User: The target is 2-iminobutanoate/2-iminopropanoate deaminase: MTQRRVILSGSTFEEQIGYARAVVDGDRVYVSGTTGFDYTAMTISDDVVEQAEQCLRNIEAALAEAGCTFDDVVRVRYLLPDRADFEPCWPVLRRRFGTVRPAATMLECGLADPRMKIEIEVDARRTAG

The starting design is a 68-residue minibinder: SREEQERRFYGAIEQLAQVPPFDKAVARVLIRIFRQAQSAEERERVINTARRHAASYGVDLDEYLAEQ

Folding the sequences together gives this model.
Amino acid sequence: MTQRRVILSGSTFEEQIGYARAVVDGDRVYVSGTTGFDYTAMTISDDVVEQAEQCLRNIEAALAEAGCTFDDVVRVRYLLPDRADFEPCWPVLRRRFGTVRPAATMLECGLADPRMKIEIEVDARRTAG
Amino acid sequence: SREEQERRFYGAIEQLAQVPPFDKAVARVLIRIFRQAQSAEERERVINTARRHAASYGVDLDEYLAEQ
């Protein structure tokens, strides 16, 4: 029987619209789209590169909750309102993804909060043991 | 003892949190899920997760555990 569990952060959005921070389904981990909001400071940077760094830190924490690291990531999606903001983020993205090299998609699209300049979504596969 | 294992793990994770660019939020998650673990097997899985995070920064967590 495949085990499925959800990881919740306790945010009001999780209950309001019925989504989870991440879903663990067998060896598959699906981390919800993640912005550069700093939940410790309760702020978000104006700088897309700083937002990308914070996105990756937030994702790393979610991966840890699921028993994973960035080395387990197999798919990444980048969502940016302004595609010109993508290339400035490349050094930050390469630092985390340059070795594992997940399948990637970049989309230019609006995000839920106008302060958000990048949102990142990852899927991972848990390694045994 | 369980209390000794907890002390060693928490000390090691605090050391890991001082290794740039390791994220303090990840350290808090690792400590929290270790504390929430209800069996020795669950605690060992958390330790293994921590080992993999440390390794992604070039750190051998077991060296830190031995220093505690």

How does it sit on the target?

Advisor: The structures here are computed, so every effect on binding is a prediction rather than a measurement. The binder lays its second and third helices against a largely helical patch. Its loop residue D23 rests on target R57. Along helix 2, V26 meets target E60 and A61, V29 covers target A64 and E65, and R32 forms a salt bridge with that same E65.

On helix 3, T49 lies against target G67. Binder R52 rests on target T69, pairs with target D72 and hydrogen-bonds to target T127. Binder H53 contacts the target's A64, T69 and C68 backbone, while binder Y57 hydrogen-bonds to target E60 and R96.

User: Does D23S/V26T favour binding or disfavour it?

Advisor: It favours predicted binding, and this variant becomes the running best. In the loop, S23 keeps the contact with target R57. On helix 2, T26 is about valine's size but adds hydrogen bonds to target E60 and the backbone of target A61. Its hydroxyl plausibly suits this polar spot, though the pair doesn't separate the two mutations.

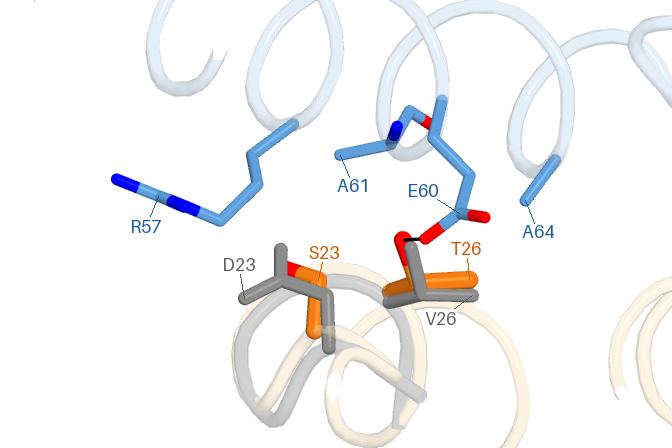
D23S/V26T near target R57, E60, A61 and A64, with old side chains gray, new ones orange and target residues blue. The close-ups each come from a single predicted structure, whose polar contacts are dashed; the text goes by what most predictions agree on, which may be fewer bonds.

User: Does A25L/L30F improve binding to the target?

Advisor: No, it makes predicted binding far worse. On helix 2, A25 only grazes target A61, and L30 does the same with target A64. The variant has no reliable placement, so crowding by the larger side chains is just a possibility.

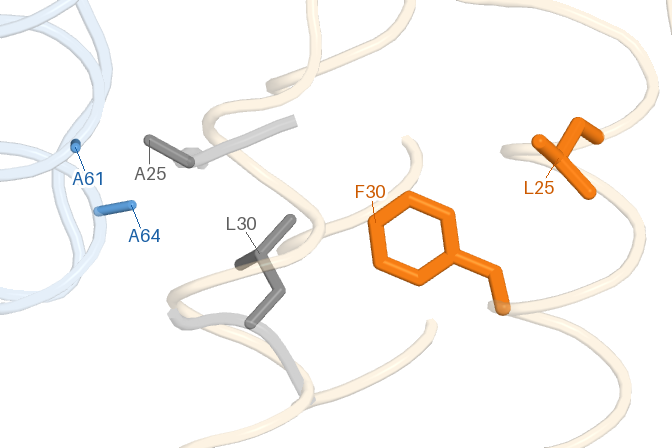
A25L/L30F overlaid on the earlier pose, near target A61 and A64.

User: Does A25L/R35A strengthen or weaken the complex?

Advisor: It greatly weakens the modelled complex, leaving no dependable pose. Beforehand, binder A25 brushes target A61, and R35, further along helix 2, has no lasting target contact. Those contacts don't explain so large a loss.

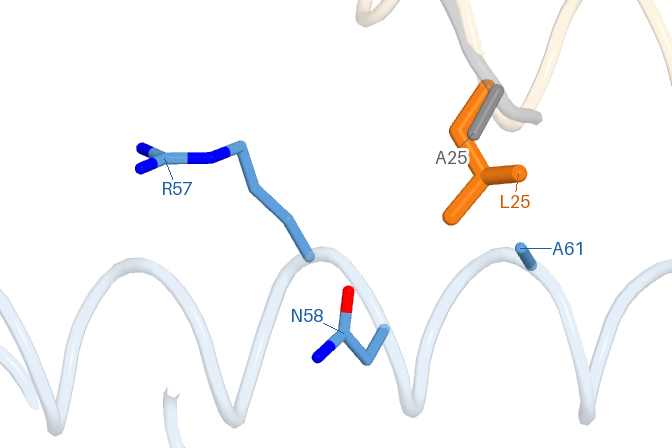
A25L overlaid on the earlier pose, near target R57, N58 and A61.

User: Is the H53T variant worth pursuing for binding?

Advisor: Not for binding, which is predicted to be about unchanged, so H53 stays. From helix 3, the histidine lies against target E60, A64 and T69 and hydrogen-bonds to the target's C68 backbone. The smaller threonine only skims target E60 and T69. New contacts may compensate: binder V29 reaches target A61, and binder T49 hydrogen-bonds to the target's G67 backbone.

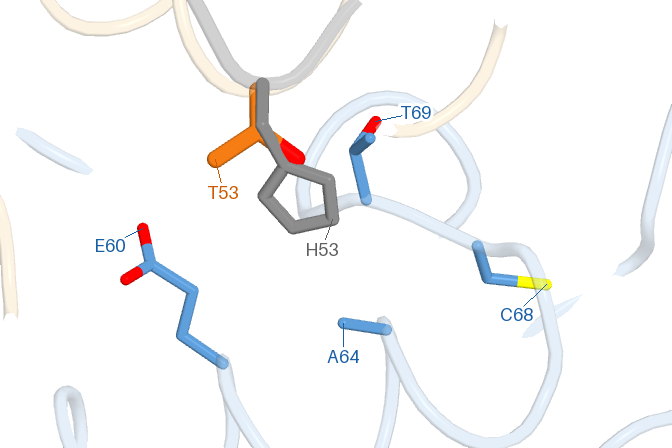
H53T with target E60, A64, C68 and T69.

User: Does the R32F/R52Y variant lose affinity for the target?

Advisor: Yes, much of its predicted affinity is lost, and its placement is uncertain. R32 on helix 2 and R52 on helix 3 form salt bridges with target E65 and D72, respectively. Neutral aromatic rings cannot replace that charge pairing, a likely cause, although each mutation's share is unknown.

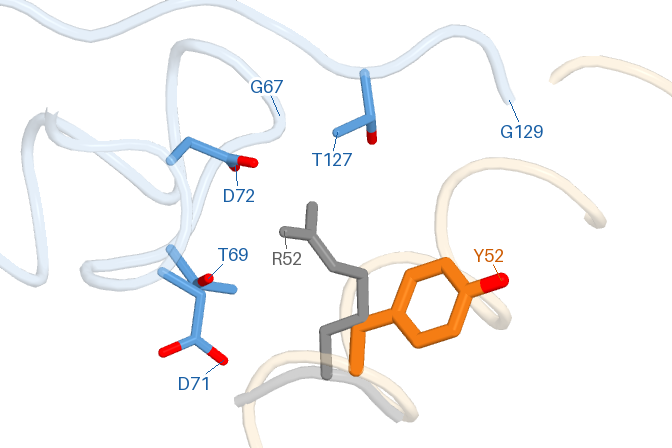
R52Y overlaid on the earlier pose, near target G67, T69, D71, D72, T127 and G129.

User: Does A25L/I33P favour binding or disfavour it?

Advisor: It strongly disfavours modelled binding, and no convincing pose emerges. Binder A25 lightly touches target A61, as binder I33 does target A64 and E65. Proline lacks the backbone NH that a helix uses for hydrogen bonding, so it may distort helix 2.

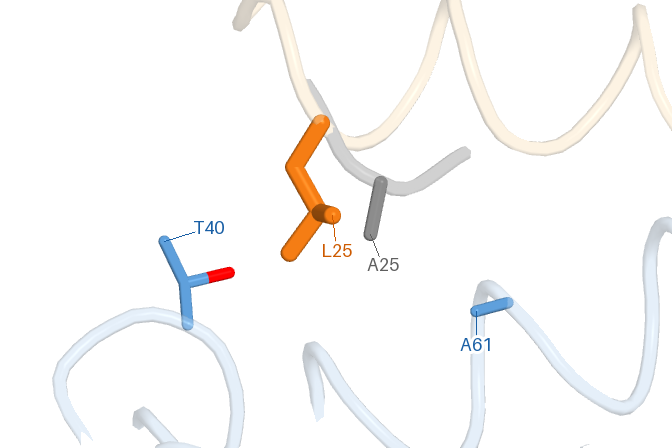
A25L with target T40 and A61.

User: Does V29F/H53W improve binding to the target?

Advisor: No, computed binding is far worse, with no trustworthy pose. V29 on helix 2 and H53 on helix 3 both sit against target A64 and nearby residues. An alanine lets helices approach closely, so larger rings could force them apart.

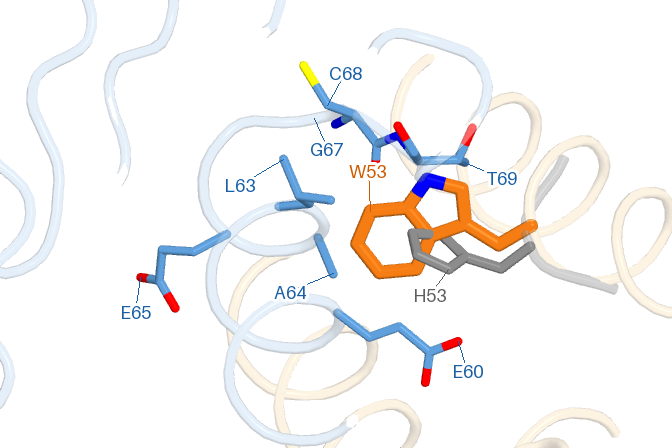
H53W overlaid on the earlier pose, near target E60, L63, A64, E65, G67, C68 and T69.

User: Does Y10R/A25L strengthen or weaken the complex?

Advisor: It strengthens the predicted complex, and both mutations join the running best. Binder L25 settles against target A61, which alanine hardly reaches. Position 10, on helix 1, has no steady target contact before or after. Better nonpolar packing is a plausible reason, but A25L also appears in three much poorer variants. Its partners there may be to blame, or Y10R may help in a way the contacts don't show.

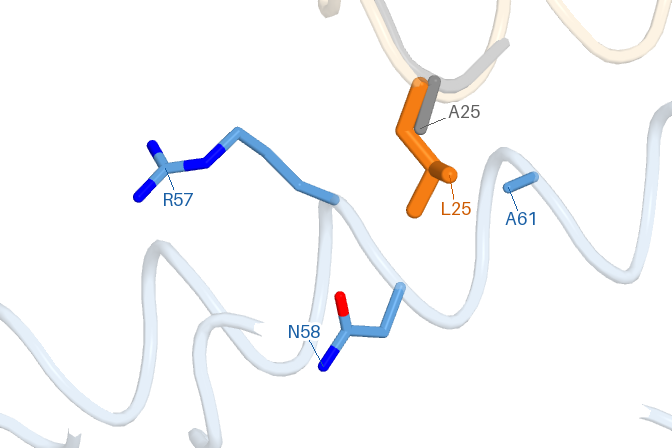
A25L with target R57, N58 and A61.

User: Is the S23Y/T49I variant worth pursuing for binding?

Advisor: No, it is expected to bind far worse. In the loop, Y23 keeps target R57 and also reaches target E60. On helix 3, I49 still touches target G67 but lacks threonine's hydrogen bond to its backbone. Either the lost hydroxyl or the bulkier loop could be responsible; extra contact is no guarantee of a better fit.

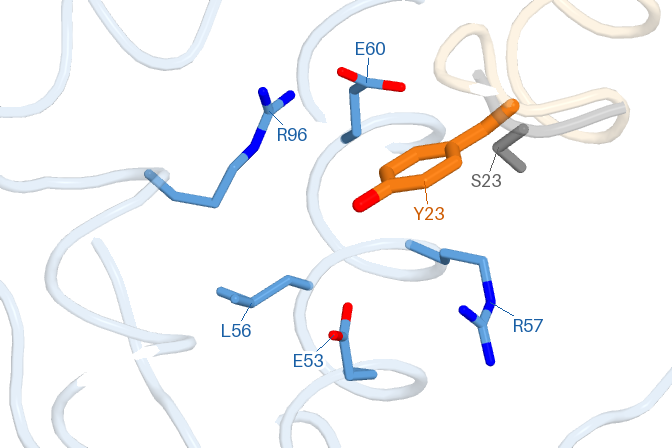
S23Y with target E53, L56, R57, E60 and R96.

User: Does the Y57H variant lose affinity for the target?

Advisor: Yes, predicted affinity falls. Y57 on helix 3 leans on target E60 and hydrogen-bonds to both it and target R96. Histidine retains only the bond to target E60, probably because it is too short to span the pair.

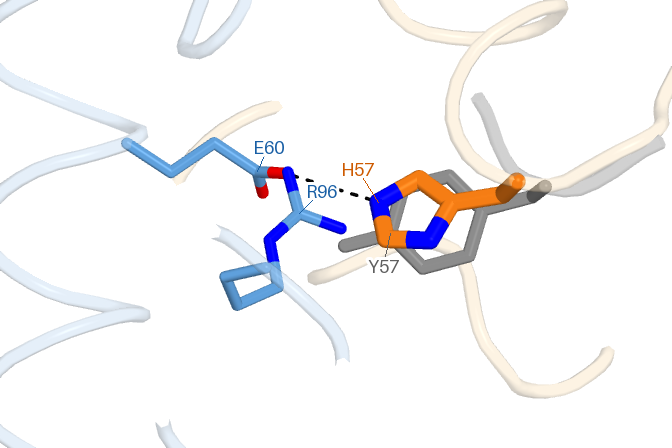
Y57H with target E60 and R96.

User: Does S23T/R28E favour binding or disfavour it?

Advisor: It disfavours computed binding. In the loop, T23 keeps target R57 and adds a hydrogen bond to target E60, while binder V29 and Y57 gain packing against target A61 and R96, respectively. On helix 2, however, E28 loses arginine's hydrogen bond to target T40. That loss, or added negative charge near an acidic surface, may outweigh the gains.

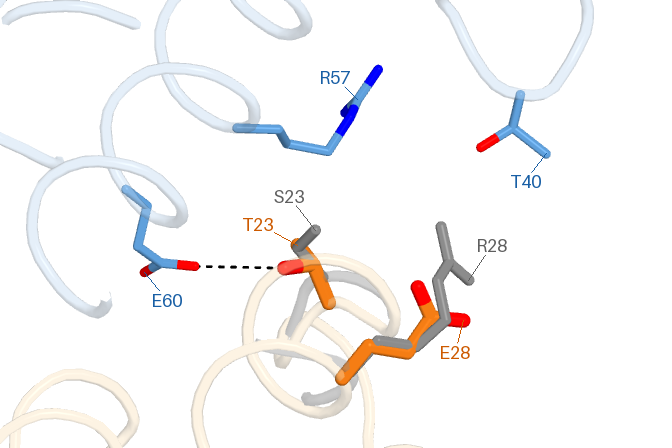
S23T/R28E with target T40, R57 and E60.

User: Does T26V improve binding to the target?

Advisor: No, it makes predicted binding far worse, and the binder no longer has a clear placement. Binder T26 both touches and hydrogen-bonds to target E60. Valine has nearly the same shape with a methyl in place of the hydroxyl, so this single mutation suggests that the polar group matters greatly in the running best.

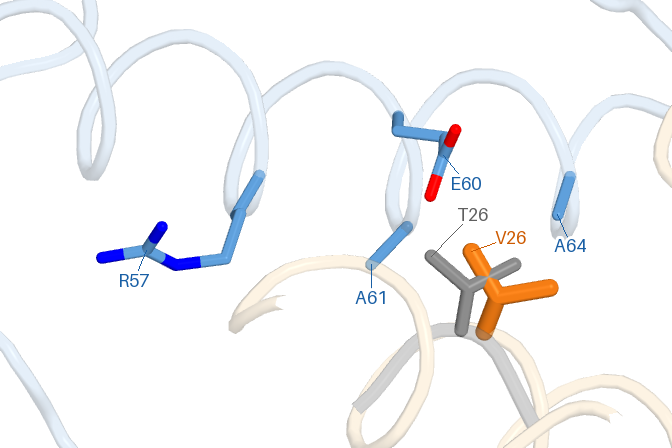
T26V overlaid on the earlier pose, near target R57, E60, A61 and A64.

User: Does T26L/R52Q strengthen or weaken the complex?

Advisor: It sharply weakens the modelled complex, and the pose is unresolved. Leucine cannot make binder T26's hydrogen bond to target E60. Binder R52 hydrogen-bonds to target T69 and pairs with target D72, and glutamine is shorter and uncharged. Either mutation could account for the drop.

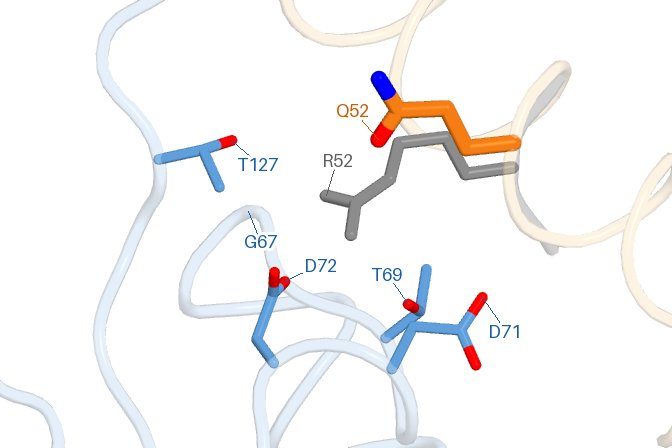
R52Q overlaid on the earlier pose, near target G67, T69, D71, D72 and T127.

User: Is the T49Y/R52Y variant worth pursuing for binding?

Advisor: No, it is predicted to bind far worse and cannot be placed reliably. Both helix 3 positions face a target loop, where binder T49 bonds to the G67 backbone and binder R52 reaches across T69 to neighbouring D72. Two tyrosines may crowd that loop, and neither can supply the salt bridge.

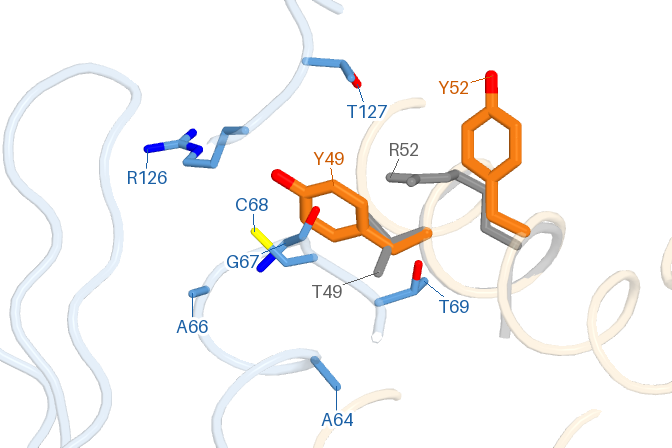
T49Y/R52Y overlaid on the earlier pose, near target A64, A66, G67, C68, T69, R126 and T127.

User: Does the P21G variant lose affinity for the target?

Advisor: No, it gains predicted affinity and becomes the running best. Neither proline nor glycine at this loop position steadily touches the target. Elsewhere, binder I33 now rests against target E65, while binder Y57 stops packing against target E60 but keeps its hydrogen bonds. The effect seems indirect: a more flexible loop may let the helices settle differently.

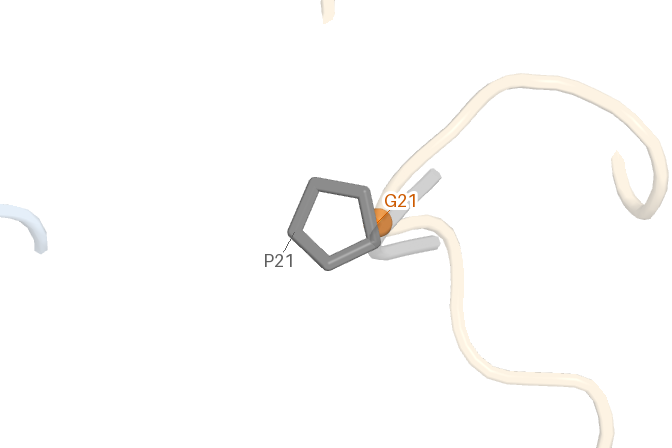
P21G, with no target residue close enough to be drawn.

User: Does L25Y/Y57F favour binding or disfavour it?

Advisor: It heavily disfavours predicted binding. Binder Y25 still meets target A61, but binder F57, lacking a hydroxyl, loses the hydrogen bonds to target E60 and R96. Binder S23 and R28 also lose their contacts with target R57 and T40. The missing hydroxyl may be costly, and the larger ring on helix 2 may displace its neighbours.

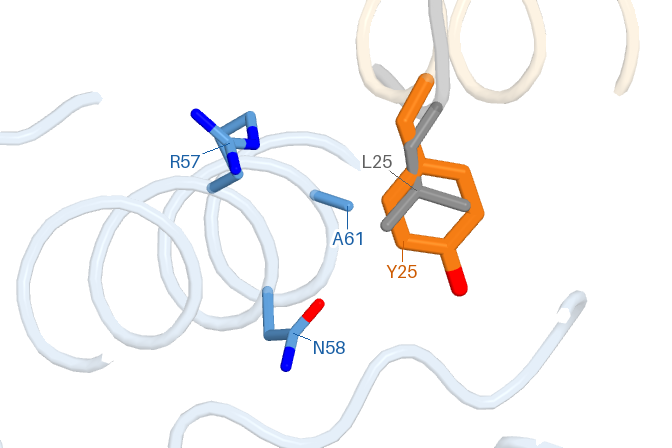
L25Y with target R57, N58 and A61.

User: Which design comes out best overall?

Advisor: The one carrying Y10R/P21G/D23S/A25L/V26T, which is predicted to bind far better than the start and has a confidently modelled interface: SREEQERRFRGAIEQLAQVPGFSKLTARVLIRIFRQAQSAEERERVINTARRHAASYGVDLDEYLAEQ

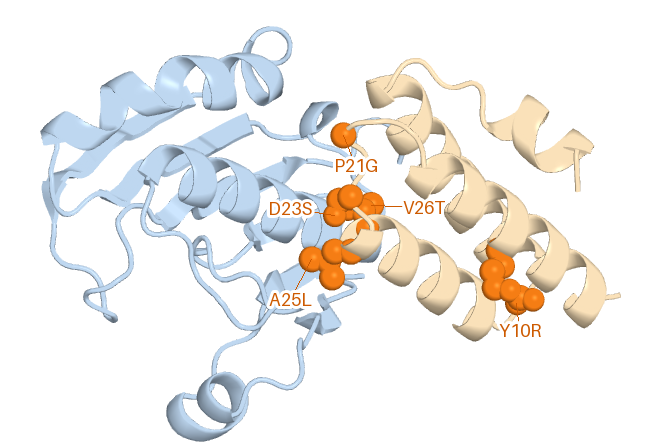
The whole final complex, with the target pale blue, the binder pale orange and side chains that differ from the start as orange spheres.

User: What does this target want from a binder?

Advisor: The predictions favour hydrogen bonds around target E60. The clearest evidence, from single mutations, is for threonine at binder position 26 and for tyrosine at 57, which also reaches target R96. Glycine at binder position 21 helps without direct contact.

Paired mutations give less certain guidance. They favour aliphatic side chains, binder L25 and V29, over target A61 and A64, and small polar ones, binder S23 and T49, beside target R57 and G67. They also support keeping binder arginines at 28, 32 and 52, facing target T40, E65 and D72. Binder position 53 accepts histidine or threonine about equally.

The predictions argue against removing the hydroxyls at binder positions 26 and 57 and, more tentatively, against giving up the salt bridges, putting proline in helix 2 or adding large aromatic rings along this close-fitting face.